# Fitting an antibody to the loop and helices of an acyl-CoA-binding protein

How can one antibody surface accommodate exposed aromatic rings, positive arginines and negative carboxylates side by side? Rings favor cover from water, while charges need water or a polar partner. This is the problem posed by a site on acyl-CoA-binding domain-containing protein 5-like, from Eumetazoa. All structures and outcomes here are a model's predictions, plausible but untested by experiment.

Target sequence: MPNLLSHPGSFQPTNEMMLKFYGFYKQATEGPCKLSRPGFWDPIGRYKWDAWSSLGDMTKEEAMIAYVEEIKKFIYLVDLVYL

Starting antibody Fv: VH: EVKLEESGGGLVQPGGSMKLSCAASGFTSAMEYIDWVRQSPEKGLEWVAEIYNSPFSSAIHYAESVKGRFTVSRDDSKSSVYLQMNSLRAEDTGIYYCSGMDFLYWGQGTLVTVSA VL: QVVLTQSPGIMSASPGEKVTITCSASSSLDYIYWFQQKPGTSPKLWIYSTSKLLSGVPARFRGSGSGTSYSLTISRMEAEDAATYYCQQFDSYPFTFGGGTKLEIK

HC and LC mark the binder's heavy and light chains, and residues without either label belong to the target. Numbering is sequential along each chain. Each mutant is made from, and compared with, the best design so far, called the working design.

## The loop site and its margins

For HC L104S with LC F90D, which way does binding move?

Result: Sharply downward, in the prediction. HC Leu104 in CDR-H3 rests against Phe40, and LC Phe90 in CDR-L3 shares a backbone hydrogen bond with Arg37. Both swaps replace hydrophobic bulk with small polar groups, but the mutant cannot be placed reliably, and neither swap can be blamed alone.

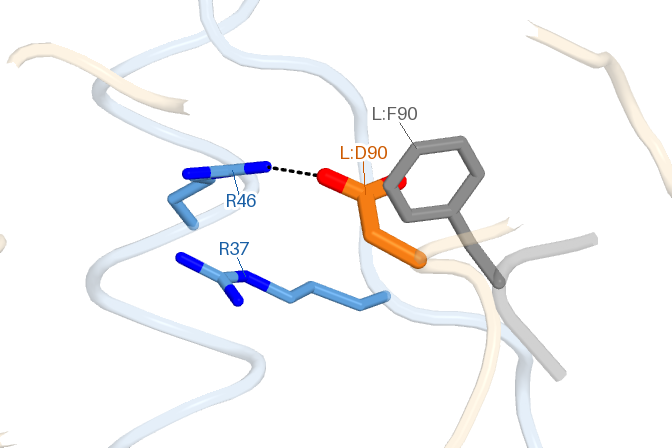
LC F90D near Arg37 and Arg46, with the old side chain gray, the new one orange and target residues blue. Throughout, dashed lines are the polar contacts of just the one model drawn; the text counts only contacts that most of the models share.

Would HC E32D with LC L54A outcompete the working design?

Result: Plausibly not; they are predicted to be evenly matched. Neither acid at HC 32 in CDR-H1 holds a steady contact, and shortening LC Leu54 in CDR-L2 removes only a glancing touch on Phe40.

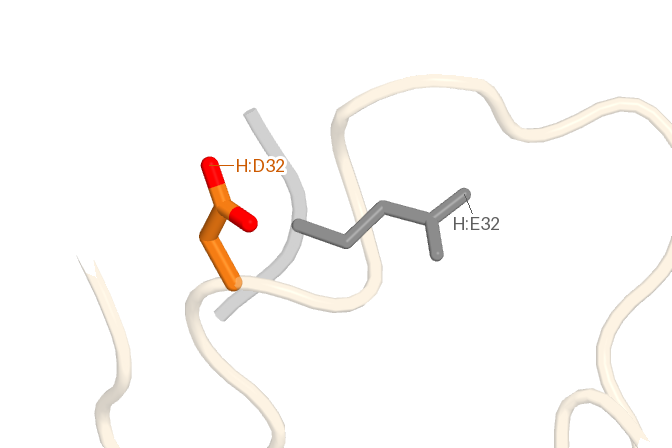
HC E32D, with no target residue close enough to draw.

Would HC M31I compromise the binder's hold?

Result: Unlikely; the modelled hold stays about the same. Neither hydrophobic side chain engages the target steadily from this CDR-H1 position. Nearby, Tyr47 loses HC Pro55 but gains a hydrogen bond with HC Glu32. The swap is not kept.

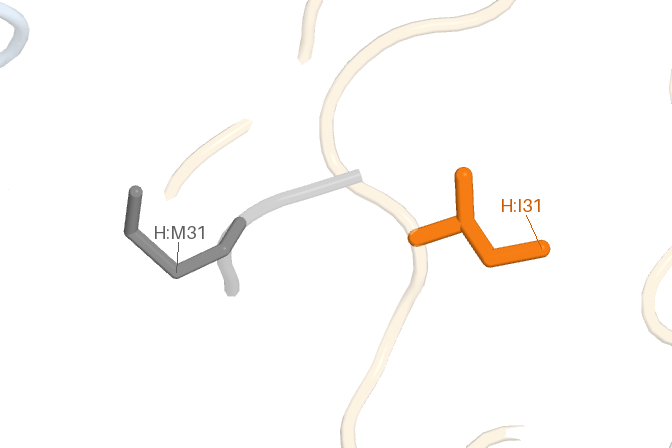
HC M31I, with the old binder laid onto the new pose and no target residue in drawing range.

## The helical face and the light-chain contacts

What would you anticipate from HC F56K?

Result: A decline in predicted binding. HC Phe56 in CDR-H2 lies against Glu16, Leu19 and Ala51. Lysine could in principle pair with Glu16, but it probably covers the nonpolar neighbors less well than a ring. No dependable pose is available to check this.

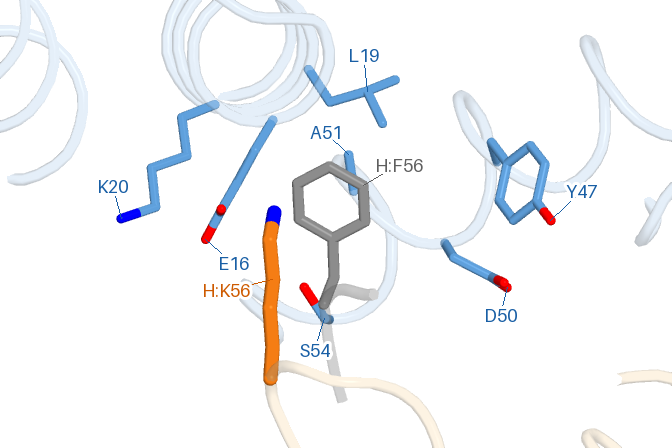
HC F56K among Glu16, Leu19, Lys20, Tyr47 and Ala51.

In which direction does LC S49D shift binding?

Result: Upward; predicted binding improves, and the swap is kept. Both serine and aspartate at this CDR-L2 position lean on Trp41. The gain may arise across the interface, where HC Ser54 now meets Asp50 and hydrogen-bonds to the target's Ser54, while HC Pro55 moves from Tyr47 to Leu19.

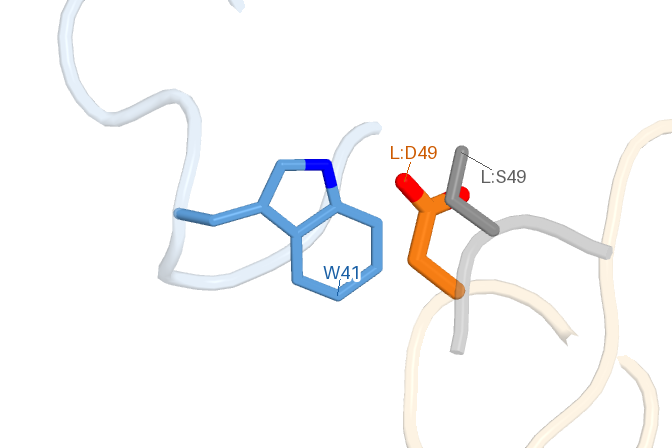
LC S49D beside Trp41.

Would LC F90Y beat the working design to the target?

Result: No, it is predicted to lose. The tyrosine rests on Arg37, but the backbone hydrogen bond made by phenylalanine is gone. HC Ser54 and HC Pro55 also give up their new helix contacts, which may add to the cost in this setting.

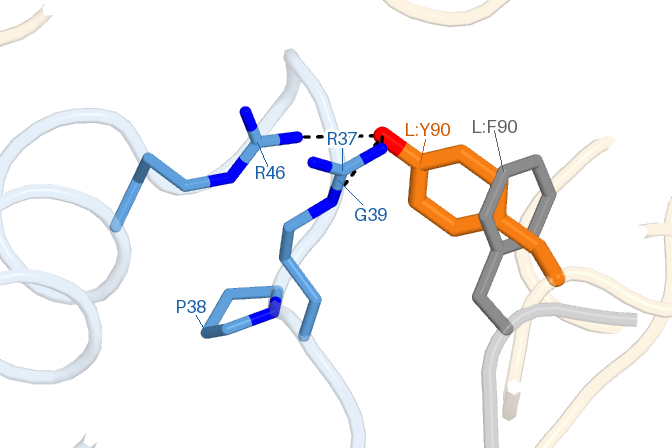
LC F90Y beside Arg37, Pro38, Gly39 and Arg46.

Would LC Y33R with LC D49F compromise the hold?

Result: Yes, severely, according to the model. LC Tyr33 in CDR-L1 lies against Phe40 and Trp41, and LC Asp49 against Trp41. Arginine may suit this aromatic patch poorly, or phenylalanine may crowd it. The mutant has no trustworthy pose, and the two effects cannot be separated.

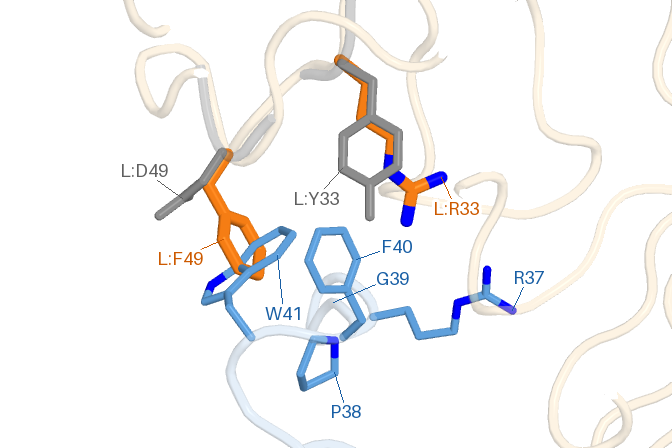
LC D49F and LC Y33R laid onto the earlier design's pose, beside the target loop from Arg37 to Trp41.

If you tried HC S54T, what would you expect?

Result: An improvement in predicted binding, so threonine joins the working design. This CDR-H2 residue stays against Asp50 and trades its hydrogen bond to the target's Ser54 for close packing. The added methyl group may fit the helix surface more snugly. Elsewhere, LC Tyr93 gains a hydrogen bond to Arg37.

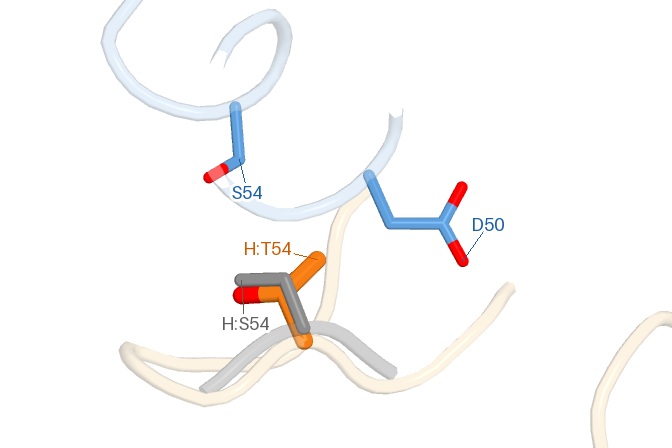
HC S54T beside the target's Asp50 and Ser54.

For LC D49I with LC F90Y, which way does binding move?

Result: Upward in the model, and both swaps carry forward. LC Ile49 gives up aspartate's hydrogen bond to Trp41 but offers the ring a nonpolar surface. LC Tyr90 both packs against and hydrogen-bonds to Arg37, replacing the backbone-to-backbone link. Phe40 gains HC Leu104 and LC Leu54 while losing LC Tyr33. Since LC F90Y alone fares worse earlier, either isoleucine supplies the gain or tyrosine depends on its context, which now includes HC Thr54.

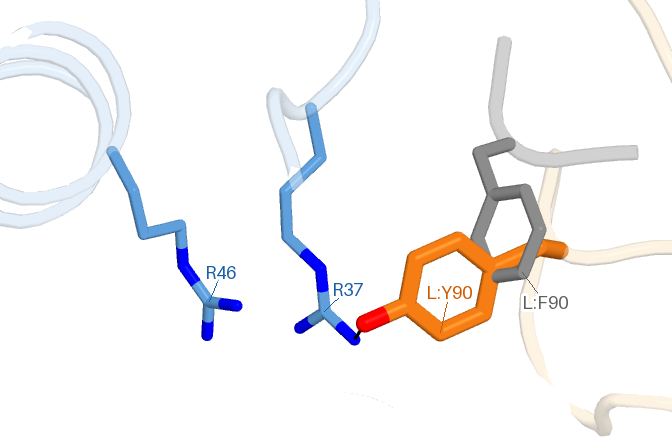
LC F90Y beside Arg37 and Arg46.

## The heavy-chain rim

Would HC E32Q with LC L54W outcompete the working design?

Result: Plausibly not; their predicted binding is similar, and neither swap is kept. HC Glu32 by now lies against Tyr47 and hydrogen-bonds to it, whereas glutamine only grazes Tyr47 and Asp50. LC Trp54 meets Phe40 as leucine does. Both swaps may be tolerated, or their effects may cancel.

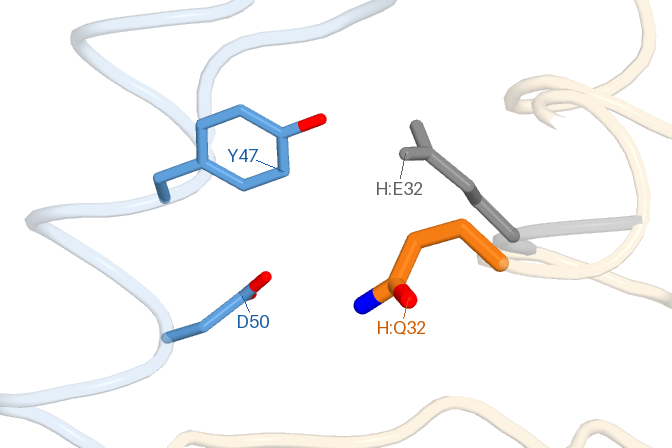
HC E32Q beside Tyr47 and Asp50.

Would HC A30D compromise the hold?

Result: Yes, the computed hold weakens. Neither residue at this CDR-H1 position makes a steady target contact, so the contacts leave the decline unexplained.

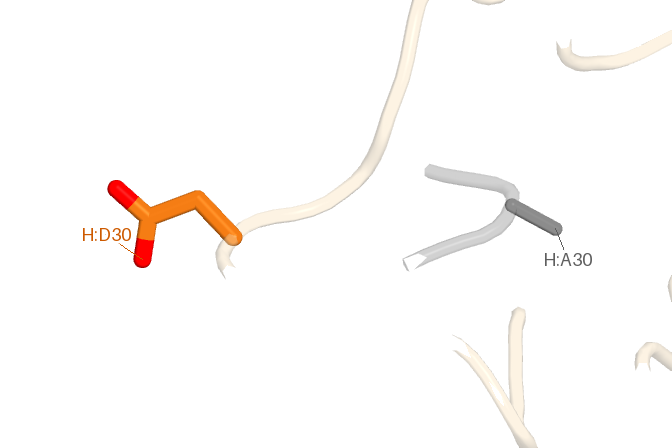
HC A30D, with the old binder laid onto the new pose and no target residue near enough to draw.

What outcome would you anticipate for HC S29F?

Result: A large decline in predicted binding. Neither side chain engages the target steadily, yet HC Tyr52, HC Thr54 and HC Pro55 all lose helix contacts. A bulky ring in CDR-H1 may displace the neighboring CDR-H2.

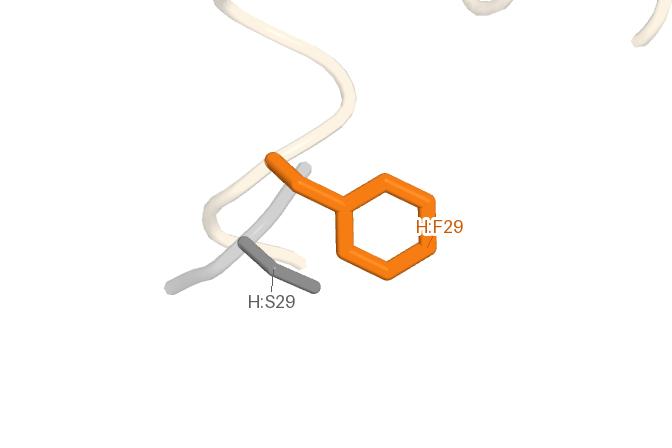
HC S29F, with no target residue in drawing range.

In which direction does HC N53E shift binding?

Result: Steeply downward, as modelled. HC Asn53 in CDR-H2 just brushes Asp50, and glutamate finds no lasting partner. HC Thr54 also comes away from the target's Asp50 and Ser54. Repulsion between the new carboxylate and Asp50 is one possible cause.

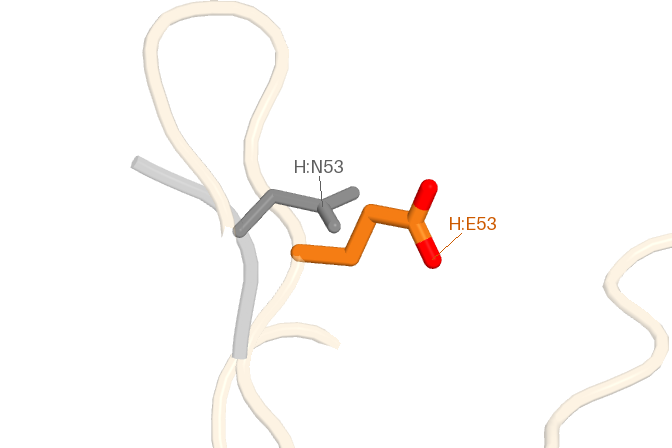
HC N53E, with no target residue close enough to show.

## The helix contacts and the aromatic patch

Would HC Y33L with LC Y48F outcompete the working design?

Result: No, it is expected to lose by a wide margin. HC Tyr33 in CDR-H1 spans Arg46 and Asp50 and hydrogen-bonds to the latter, while leucine, with no hydroxyl, touches Arg37 instead. LC Phe48 in the framework keeps tyrosine's contacts with Phe40 and Trp41. This points toward the HC swap, though neither is tested alone.

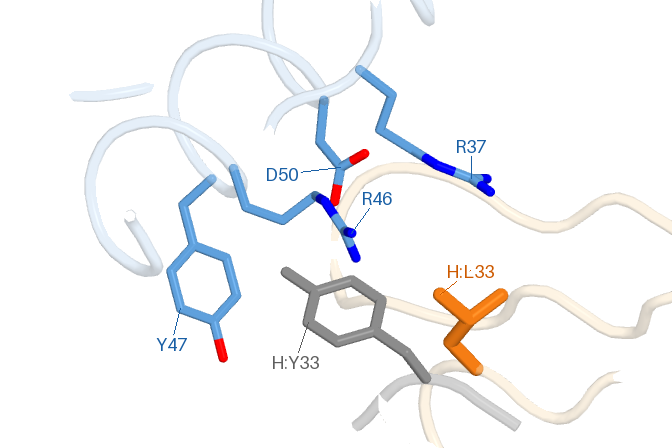
HC Y33L among Arg37, Arg46, Tyr47 and Asp50.

Would HC F56V with LC Y33W compromise the hold?

Result: Yes, the predicted hold is far weaker. HC Phe56 now nestles among Lys20, Phe24, Ala51 and Leu55, whereas valine meets Glu16, Leu19, Asp50 and Ala51. Either ring at LC 33 touches Trp41. Valine may be too short to reach Phe24 and Leu55, although the larger LC ring could share the blame.

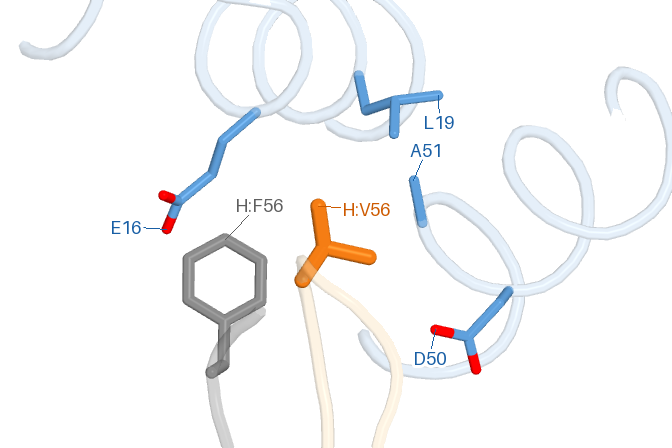
HC F56V near Glu16, Leu19, Asp50 and Ala51, with the old binder laid onto the new pose.

If you tried HC E32Y, what would you expect?

Result: A steep fall in computed binding. Tyrosine loses glutamate's hydrogen bond and packing with Tyr47, and HC Pro55 leaves Leu19 and Lys20. Because the glutamine mutant sheds that hydrogen bond at little cost, the ring's bulk is the likelier problem.

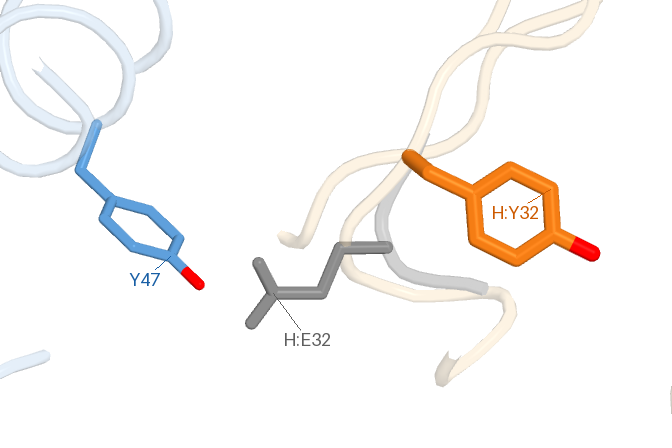
HC E32Y near Tyr47.

For HC E32Y with LC I49S, which way does binding move?

Result: Far downward, in the prediction. The swaps replace partners of Tyr47 and Trp41, and the model finds no convincing placement. HC E32Y is very costly by itself, so the share due to serine is unknown.

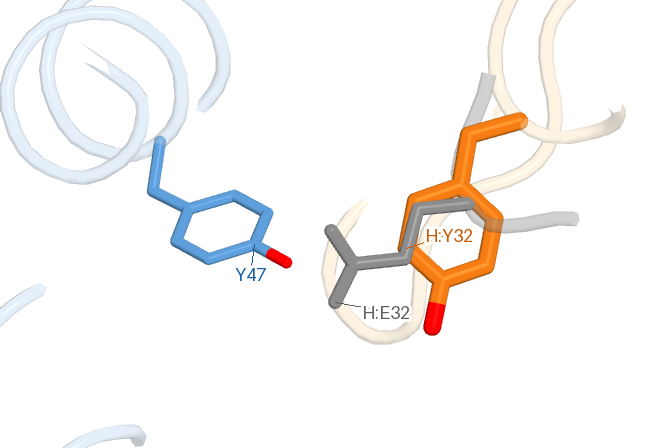
HC E32Y shown with Tyr47.

Would HC T54S outcompete the working design?

Result: No, it is predicted to fall far behind. Serine stays against Asp50 and adds a hydrogen bond there, but loses threonine's contact with the target's Ser54. HC Pro55 shifts from Leu19 and Lys20 to Tyr47. Together with the earlier gain from the opposite swap, this suggests that threonine's methyl group helps seat CDR-H2.

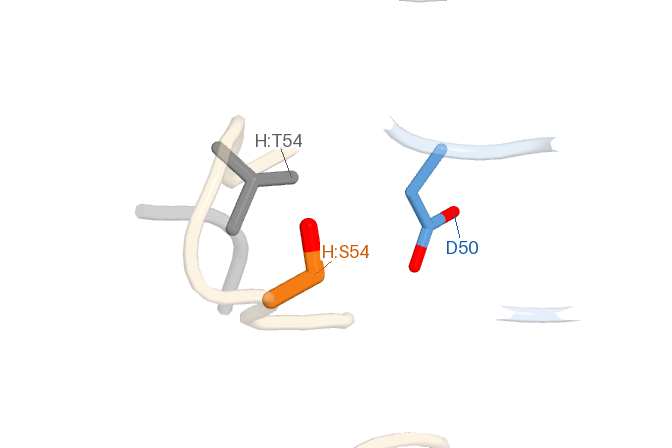
HC T54S beside Asp50, with the old binder laid onto the new pose.

## The whole interface

The best design carries HC S54T, LC S49I (by way of aspartate) and LC F90Y. It is predicted to bind far better than the start, with moderate confidence in the modelled interface.

Final sequence: VH: EVKLEESGGGLVQPGGSMKLSCAASGFTSAMEYIDWVRQSPEKGLEWVAEIYNTPFSSAIHYAESVKGRFTVSRDDSKSSVYLQMNSLRAEDTGIYYCSGMDFLYWGQGTLVTVSA VL: QVVLTQSPGIMSASPGEKVTITCSASSSLDYIYWFQQKPGTSPKLWIYITSKLLSGVPARFRGSGSGTSYSLTISRMEAEDAATYYCQQYDSYPFTFGGGTKLEIK

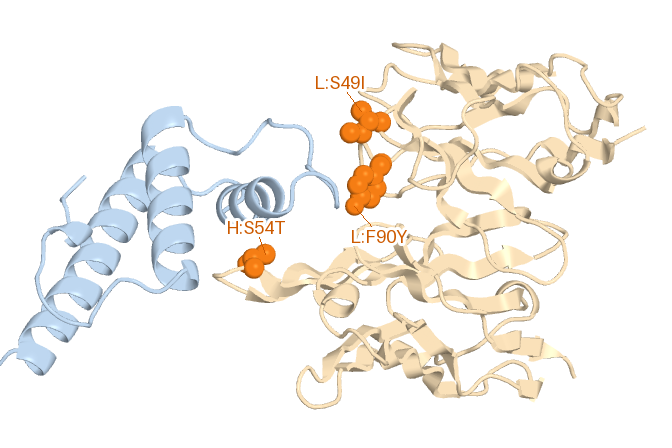
The final complex, with the target pale blue, the binder pale orange and side chains that differ from the start as orange spheres.

What does this target want from a binder?

On the helices, the predictions favor threonine over serine at HC 54, a large hydrophobic ring at HC 56 and, less certainly, a hydrogen-bonding aromatic at HC 33. Around Phe40 and Trp41, they favor nonpolar and aromatic cover, supplied by HC Leu104 and by LC Tyr31, LC Tyr33, LC Leu45, LC Tyr48, LC Ile49 and LC Leu54.

In the favored model, HC Glu50 forms a salt bridge with Arg37, and HC Asp102 with both Arg37 and Arg46, though no mutant tests these acids. LC Tyr90 and LC Tyr93 add hydrogen bonds to Arg37, with LC Tyr90 favored only alongside other swaps.

The predictions argue against bulky rings at HC 29 and HC 32, acids at HC 30 and HC 53, and lysine at HC 56. Several of these positions hardly meet the target, so a side chain without contacts is not necessarily free to change.